Student: The target is a putative pre-16S rRNA nuclease from a Planctomycetota bacterium, possibly one domain of it: MKGRVLGIDYGDKRIGLALTDPMRIIASPFRVIHRTELEADLDVLAEIIREEDVVELVMGEPRNTDGTVGPMVERVRRFAAKLVERCPLPLHWVDETYTSLEADQLLRQAHKDWRKRKAKIDMVAAQVILRSFLENS

The starting minibinder is: SLERNLRLLREVLRKLRKILKELKKRERTEDVIAMIIIVEIFIERAKKVYNIAPKLTESQFKILYKMLLDGIKMGEDFLKQ

This is the structural model for those sequences.
Amino acid sequence: MKGRVLGIDYGDKRIGLALTDPMRIIASPFRVIHRTELEADLDVLAEIIREEDVVELVMGEPRNTDGTVGPMVERVRRFAAKLVERCPLPLHWVDETYTSLEADQLLRQAHKDWRKRKAKIDMVAAQVILRSFLENS
Amino acid sequence: SLERNLRLLREVLRKLRKILKELKKRERTEDVIAMIIIVEIFIERAKKVYNIAPKLTESQFKILYKMLLDGIKMGEDFLKQ
């Protein structure tokens, strides 16, 4: 078996999670972490990684179209670095430009005012990220 | 057996579709909309598992089936509100 992949949609208030089966046949919405502080958030992720036998990580990488590095990109990369330090697994990046648009399109199909997004939609965004990774593997 | 596994997947699909129908009766809050999307994802995943079921070992099927049951549980727990 190839092993489970954990997809992660980082946010300042919440972290959306998606998970594959060990054969990497399906990617499913899994959980939302309501953030408190960095070390506590990393503890929750490390426990999930251990409990679910996760062997690889995938995160969405936000990119500025002009090539500049904004504060959000720096926060995402810093969080990822600390996560890999704590849980030394391969981490792959997926371009969030397209995955974020896909999640927004799903939301717009279901609700006019997508800007009032709730915690459950973060796990959908993570699932889109993870599905994109599996399709390109 | 394959026939038993296909019967289990058809039951998963019936339950997920029933959950979806009940969600669509509710006021379209952001929580309801998100749960509709989640359930639709699980329906699509269940269909994929159904299509590849002849190629699965019993151990592989059990793993995928358990993940699909999590989708049913999420939807059922939401509807209890």

Tutor: Every structure and binding outcome we discuss is a computed prediction, not a measurement.

Student: The first candidate combines I52L, I63H and L64M. On the target, Ile52 touches Ile25, Ile63 touches Met1, Pro22 and Met23, and Leu64 touches Asp21, Met23, Ile25 and Ile26. What happens?

Tutor: Predicted binding is sharply reduced, and the binder cannot be placed reliably. Reshaping these neighbours together may spoil their fit against a largely hydrophobic loop, but no single replacement can be blamed. The starting design remains the current lead.

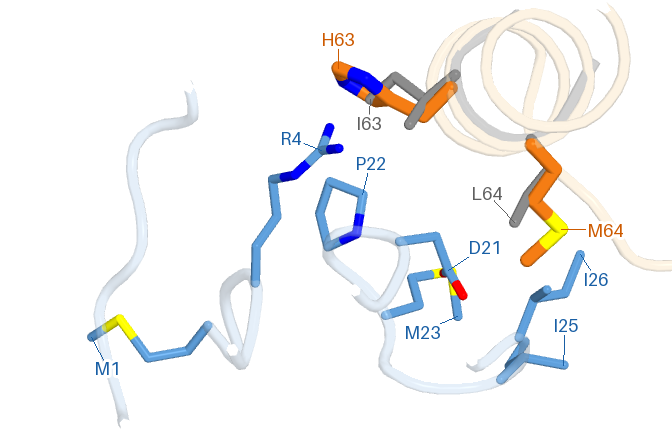
L64M and I63H near the target's Met23, Ile25 and Ile26, with old side chains gray, new ones orange and target residues blue. Only one of the repeated predictions is pictured each time, with dashes for its possible hydrogen bonds; a bond that most other predictions lack is treated as absent in the text.

Student: What about F42V, R45W and L56K? Phe42 rests on the target's Ser28 and Pro29, Arg45 on its Ile26, and Leu56 grazes its Ile25.

Tutor: The modelled interaction gets much stronger, and this becomes the current lead. Trp45 spreads across the target's Ile26, Ala27, Gln127 and Arg131, while Val42 only brushes Gln127 and Lys56 still grazes Ile25. The broad indole ring may help by covering more surface, though its share isn't isolated.

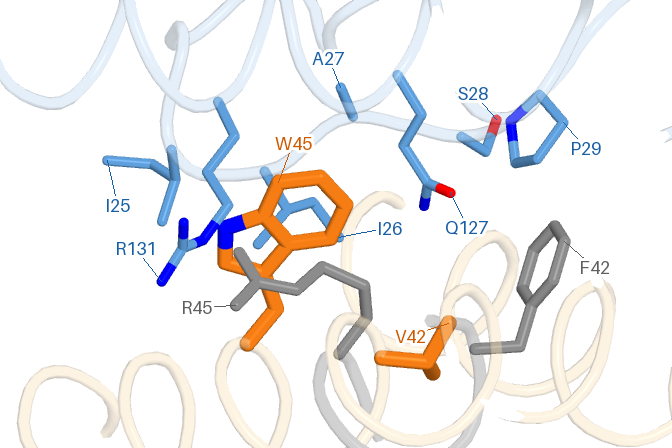
R45W and F42V beside the target's Ile26, Ala27, Ser28, Pro29, Gln127 and Arg131.

Student: Glu44, in the binder's second helix, forms a salt bridge with the target's Arg131 but also sits near its negatively charged Glu135. How does E44I fare?

Tutor: Predicted affinity decreases, so we keep Glu44. Ile44 makes no lasting contact, and the binder's Ile41 loses Arg131 as well. A polar side chain probably suits these charged neighbours better than a branched hydrocarbon does.

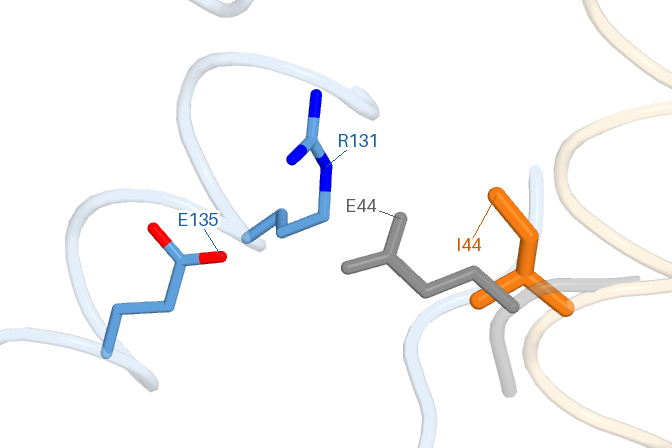
E44I with the target's Arg131 and Glu135.

Student: Take E30G, E40W and E44Q together. Glu30 hydrogen-bonds to the target's His111 and lies against its Ile121, Glu40 has no stable contact, and Glu44 pairs with its Arg131.

Tutor: This candidate is far inferior by the score and is dropped. No dependable complex emerges to show why. Glycine can loosen a helix and tryptophan adds bulk, but their effects can't be separated here.

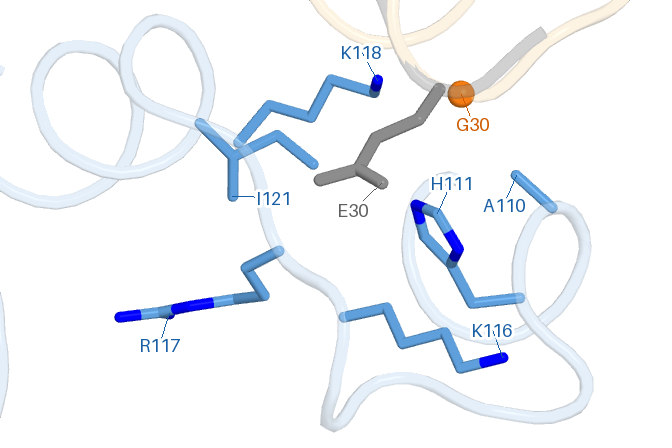
E30G, overlaid on the earlier design's pose, near the target's Ala110, His111 and Ile121.

Student: Ile38, also in the second helix, packs against the target's Pro29 and Val124. What does I38S do?

Tutor: Predicted binding is improved, making this the current lead. Ser38 keeps Val124 and hydrogen-bonds to the target's Gln127, while the binder's Ala34 gains contact with Ile121 and Val124. The hydroxyl finds a polar partner, and the smaller side chain may let the helix settle closer.

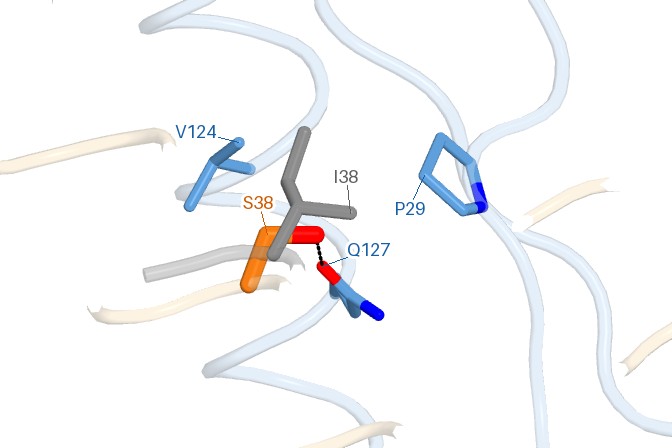
I38S among the target's Pro29, Val124 and Gln127.

Student: Next come V42F, W45Q and Q60E. Val42 brushes the target's Gln127, Trp45 covers its Ile26, Ala27, Gln127 and Arg131, and Gln60 touches its Met23.

Tutor: Predicted affinity increases, and all three are carried into the current lead. Phe42 returns to the target's Ser28 and Pro29. Gln45 packs on Ile26 and Ala27 and hydrogen-bonds to the Ala27 backbone, while Glu60 touches Met1 and Met23. Restored ring packing and the backbone bond plausibly contribute, and tryptophan is evidently dispensable in this setting.

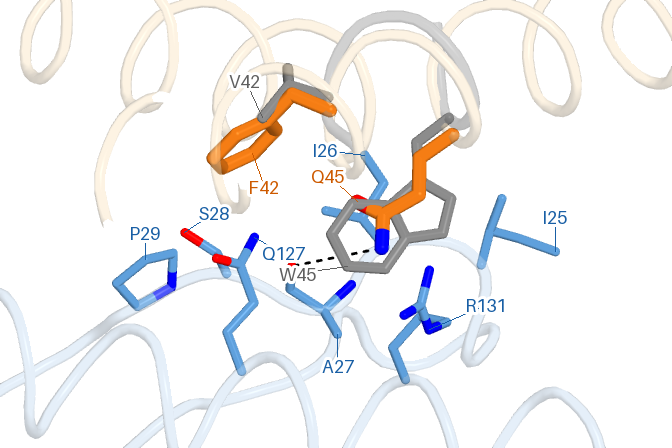
W45Q and V42F with the target's Ile26, Ala27, Ser28, Pro29, Gln127 and Arg131.

Student: In the binder's third helix, Ile63 now leans on the target's Met23. And with I63Q?

Tutor: Predicted binding is essentially unchanged, so Ile63 stays. Gln63 only skims the target's Met1, Pro22 and Met23, suggesting that close hydrophobic packing from this position adds little.

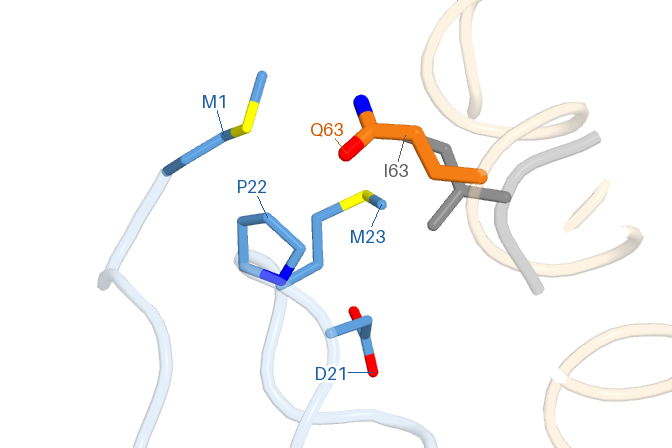
I63Q near the target's Met1, Pro22 and Met23.

Student: Consider A34F, E44W and I63D. Ala34 sits against the target's Ile121 and Val124, Glu44 pairs with its Arg131, and Ile63 touches its Met23.

Tutor: The modelled interaction gets far weaker, with no trustworthy placement, and none is kept. Phenylalanine may not fit where alanine did, tryptophan cannot form the salt bridge, and aspartate brings charge to a hydrophobic contact. Any of these could be responsible.

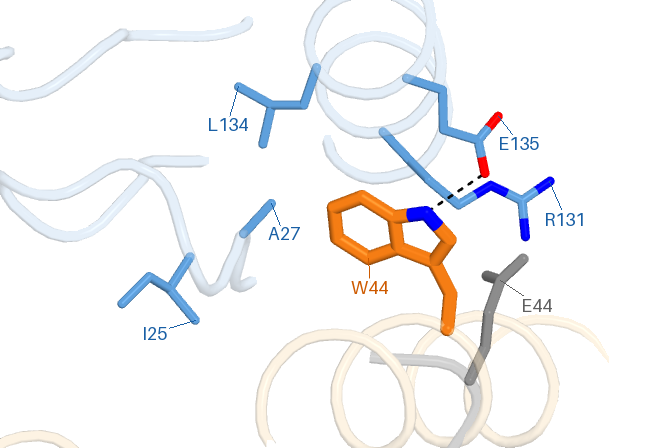
E44W near the target's Arg131, Leu134 and Glu135.

Student: Leu64 lies against the target's Asp21, Met23, Ile25 and Ile26. What comes of L64W?

Tutor: The candidate is about level by the score, and we retain leucine. Trp64 keeps those partners and adds a hydrogen bond to Asp21, but the binder's Lys56 loses Met23. The site seems to have room for a large ring without rewarding it.

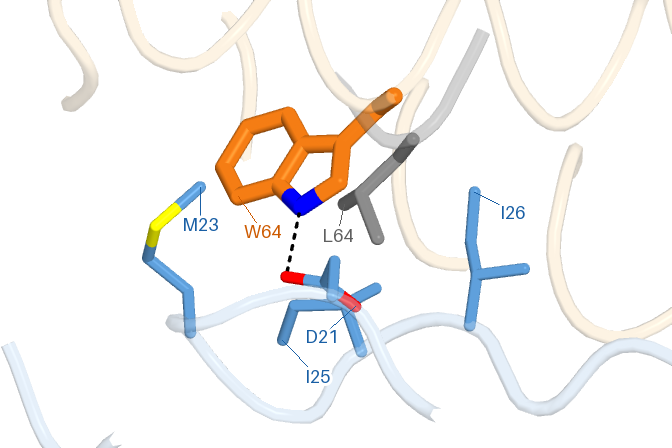
L64W against the target's Asp21, Met23, Ile25 and Ile26.

Student: How about E30K? Glu30 currently touches the target's Ala110, His111 and Lys112.

Tutor: Predicted affinity hardly moves, and the current lead stands. Lys30 touches only Ala110. Since reversing the charge costs nothing evident, this end of the helix probably contributes little through electrostatics.

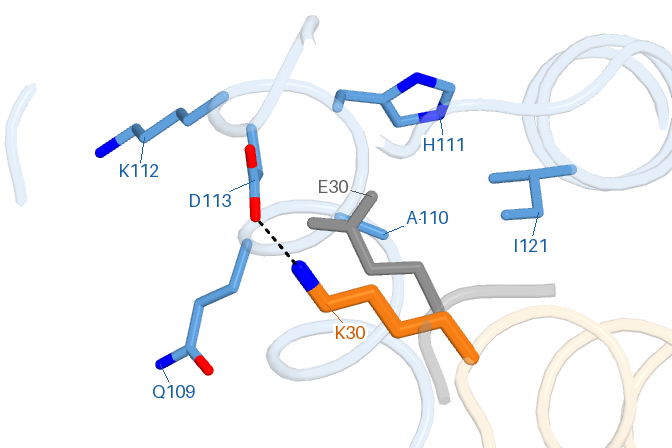
E30K beside the target's Ala110, His111 and Lys112.

Student: Its neighbour Asp31 makes only a glancing contact with the target's Lys118. What follows from D31L?

Tutor: The modelled interaction is about as strong as before, so it isn't adopted. Leu31 lies against the target's Lys120, but a contact with such a flexible side chain may be worth little.

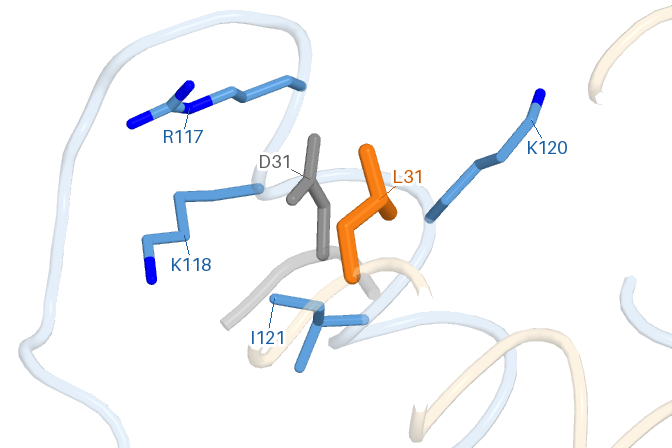
D31L near the target's Lys118 and Lys120.

Student: Another candidate has E40R, F42H and E44P. Glu40 lacks a steady partner, Phe42 covers the target's Ser28 and Pro29, and Glu44 pairs with its Arg131.

Tutor: Predicted affinity decreases steeply, the binder's position becomes uncertain, and the set is discarded. Proline within a helix removes a backbone hydrogen bond and can kink it, making E44P a natural suspect, though the other replacements may contribute.

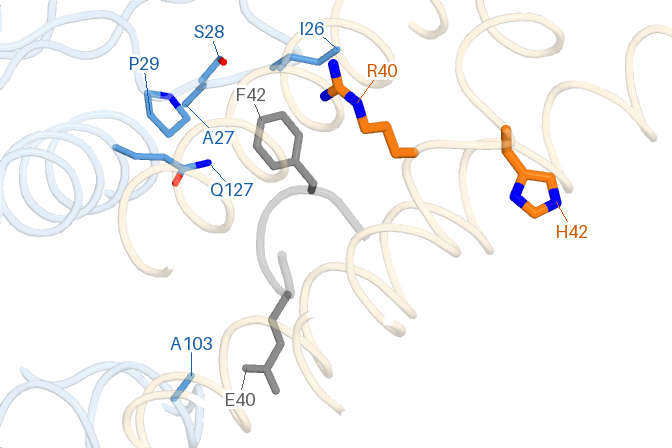
F42H and E40R, overlaid on the earlier design's pose, with the target's Ser28, Pro29, Ala103 and Gln127.

Student: What of I33K, E44Q and Q45N? Ile33 packs against the target's Leu106 and Leu107, Glu44 has its salt bridge, and Gln45 touches the target's Ile26 and bonds to its Ala27 backbone.

Tutor: Predicted binding is much the same, and the current lead holds. Lys33 has no lasting contact, Gln44 just reaches Arg131, and Asn45 touches Ile26 and hydrogen-bonds to the backbones of Ile25 and Ala27. Gains may offset losses, but the salt bridge isn't indispensable. Staying polar at 44 may be enough.

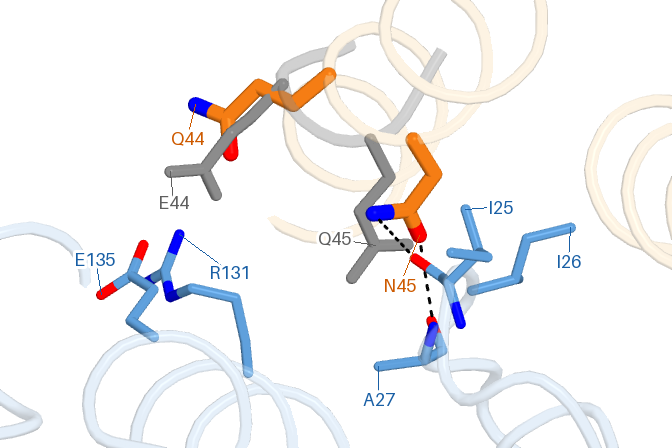
Q45N and E44Q near the target's Ile25, Ile26, Ala27, Arg131 and Glu135.

Student: Suppose we combine E40R, M74L and F78A. Glu40 has no regular contact, while in the third helix Met74 touches the target's Pro29 and Phe78 its Lys120.

Tutor: Predicted binding is greatly reduced, so these are left behind. Arg40 grazes the target's Ala103, Leu74 keeps Pro29, Ala78 scarcely reaches Lys120, and the binder's Ile52 loses Ile25. These modest shifts don't readily explain so large a drop. Losing the ring might also disturb the binder's own packing.

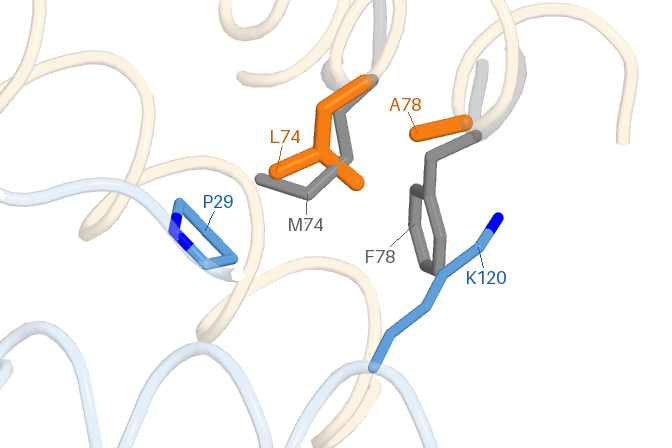
M74L and F78A with the target's Pro29 and Lys120.

Student: Val49 rests on the target's Ile26. What is the result of V49A?

Tutor: There is no real change in predicted affinity, and valine stays. Ala49 only brushes the target's Ile25, but the binder's Phe42 picks up Ile26, perhaps compensating.

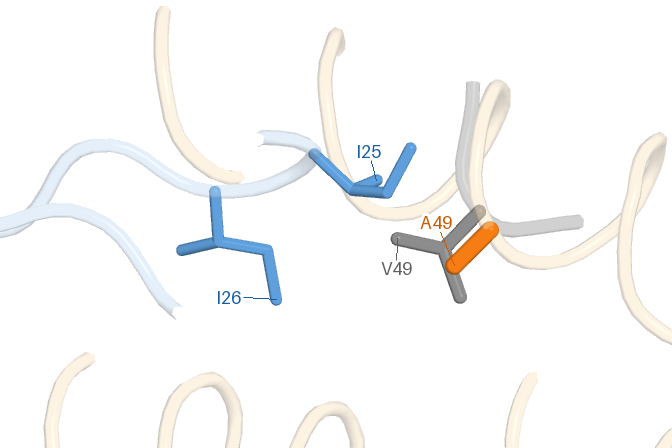
V49A beside the target's Ile25 and Ile26.

Student: And I37M, K56Y and L64I? Ile37 touches the target's Ala103, Leu107 and Val124, the loop residue Lys56 its Met23, and Leu64 its Asp21, Met23, Ile25 and Ile26.

Tutor: By the score it roughly ties the current lead, which we keep. Met37 skims the target's Val124 and Val128, Tyr56 lies on Ile25, and Ile64 holds Met23 and Ile26. The binder's Val49, Ile52 and Ile63 lose their contacts, while Phe42 gains Ile26. These hydrophobic surfaces appear to accept more than one packing arrangement.

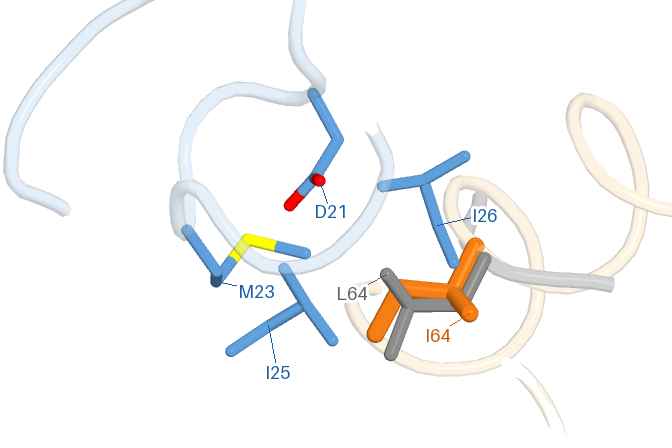
L64I near the target's Asp21, Met23, Ile25 and Ile26.

Student: E30D shortens the side chain that touches the target's Ala110, His111 and Lys112. How does that go?

Tutor: Predicted binding is practically unchanged, and Glu30 remains. Asp30 touches the target's Ala110 and Ile121 instead. As with lysine, the partners shift to little effect, which suggests a tolerant position.

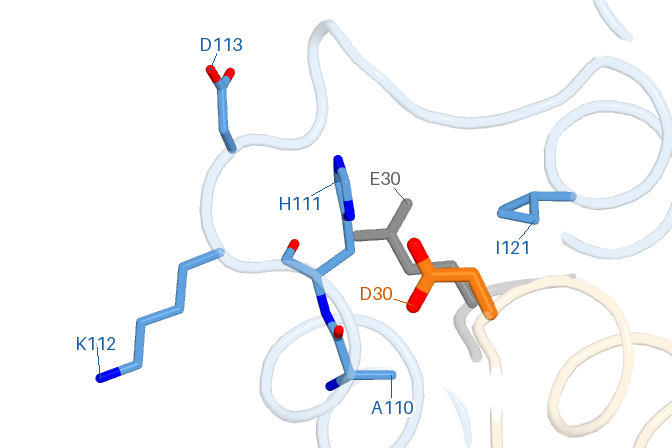
E30D among the target's Ala110, His111, Lys112 and Ile121.

Student: What does D31F do, given that Asp31 just grazes the target's Lys118?

Tutor: The modelled interaction holds about steady, so it isn't taken up. Phe31 packs against the target's Arg117, Lys118 and Ile121, while the binder's Phe78 loses Lys120. As with leucine, extra contact here brings no net gain.

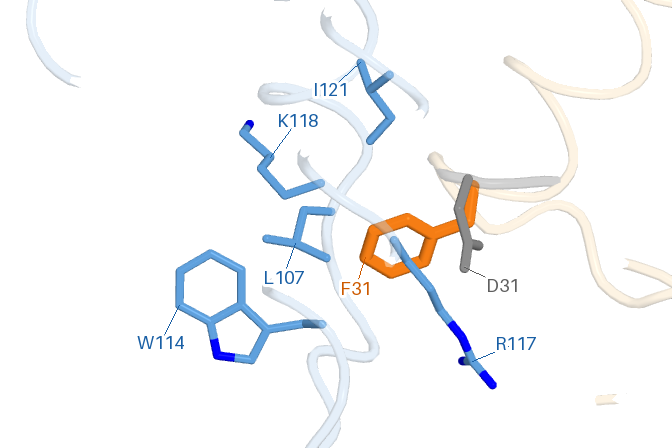
D31F, with the old binder overlaid on the new pose, near the target's Arg117, Lys118 and Ile121.

Student: Which design comes out best overall?

Tutor: The current lead, which differs from the start by I38S, R45Q, L56K and Q60E. Its predicted binding is greatly improved, and its interface is modelled with confidence. Its sequence is: SLERNLRLLREVLRKLRKILKELKKRERTEDVIAMIISVEIFIEQAKKVYNIAPKKTESEFKILYKMLLDGIKMGEDFLKQ

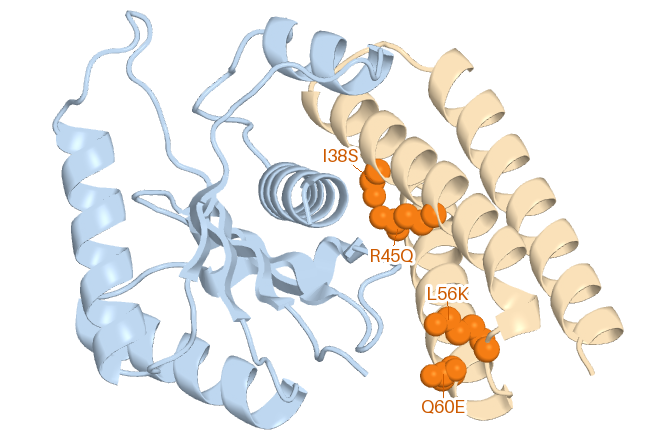
The whole final complex, with the target pale blue, the binder pale orange and side chains that differ from the start as orange spheres.

Student: So what does this target want from a binder?

Tutor: The predictions favor an intact second helix with small residues where it meets the target's Val124: Ala34, and Ser38 with its hydrogen bond to Gln127. Nearby, the hydrophobic Ile37 and Ile41 pack against the target's helices, and Phe42 covers its Ser28 and Pro29. Position 44 does best with a polar side chain facing the target's Arg131, and an amide at 45 can bond to its Ala27 backbone.

They also favor hydrophobic cover over the target's Met23, Ile25 and Ile26, centred on binder position 64, where leucine, tryptophan and isoleucine all appear workable. Lys56 and Glu60 border that patch, though neither gain is isolated. Binder positions 30, 31, 49 and 63 tolerate the single replacements tried but gain nothing.

The clearest thing to avoid is isoleucine at 44. Proline or tryptophan there, glycine at 30, phenylalanine at 34, replacing Glu40 and trimming Phe78 all call for caution, as does changing 52, 63 and 64 together. Each of those appears only in a combination with much weaker predicted binding, so individual blame remains uncertain.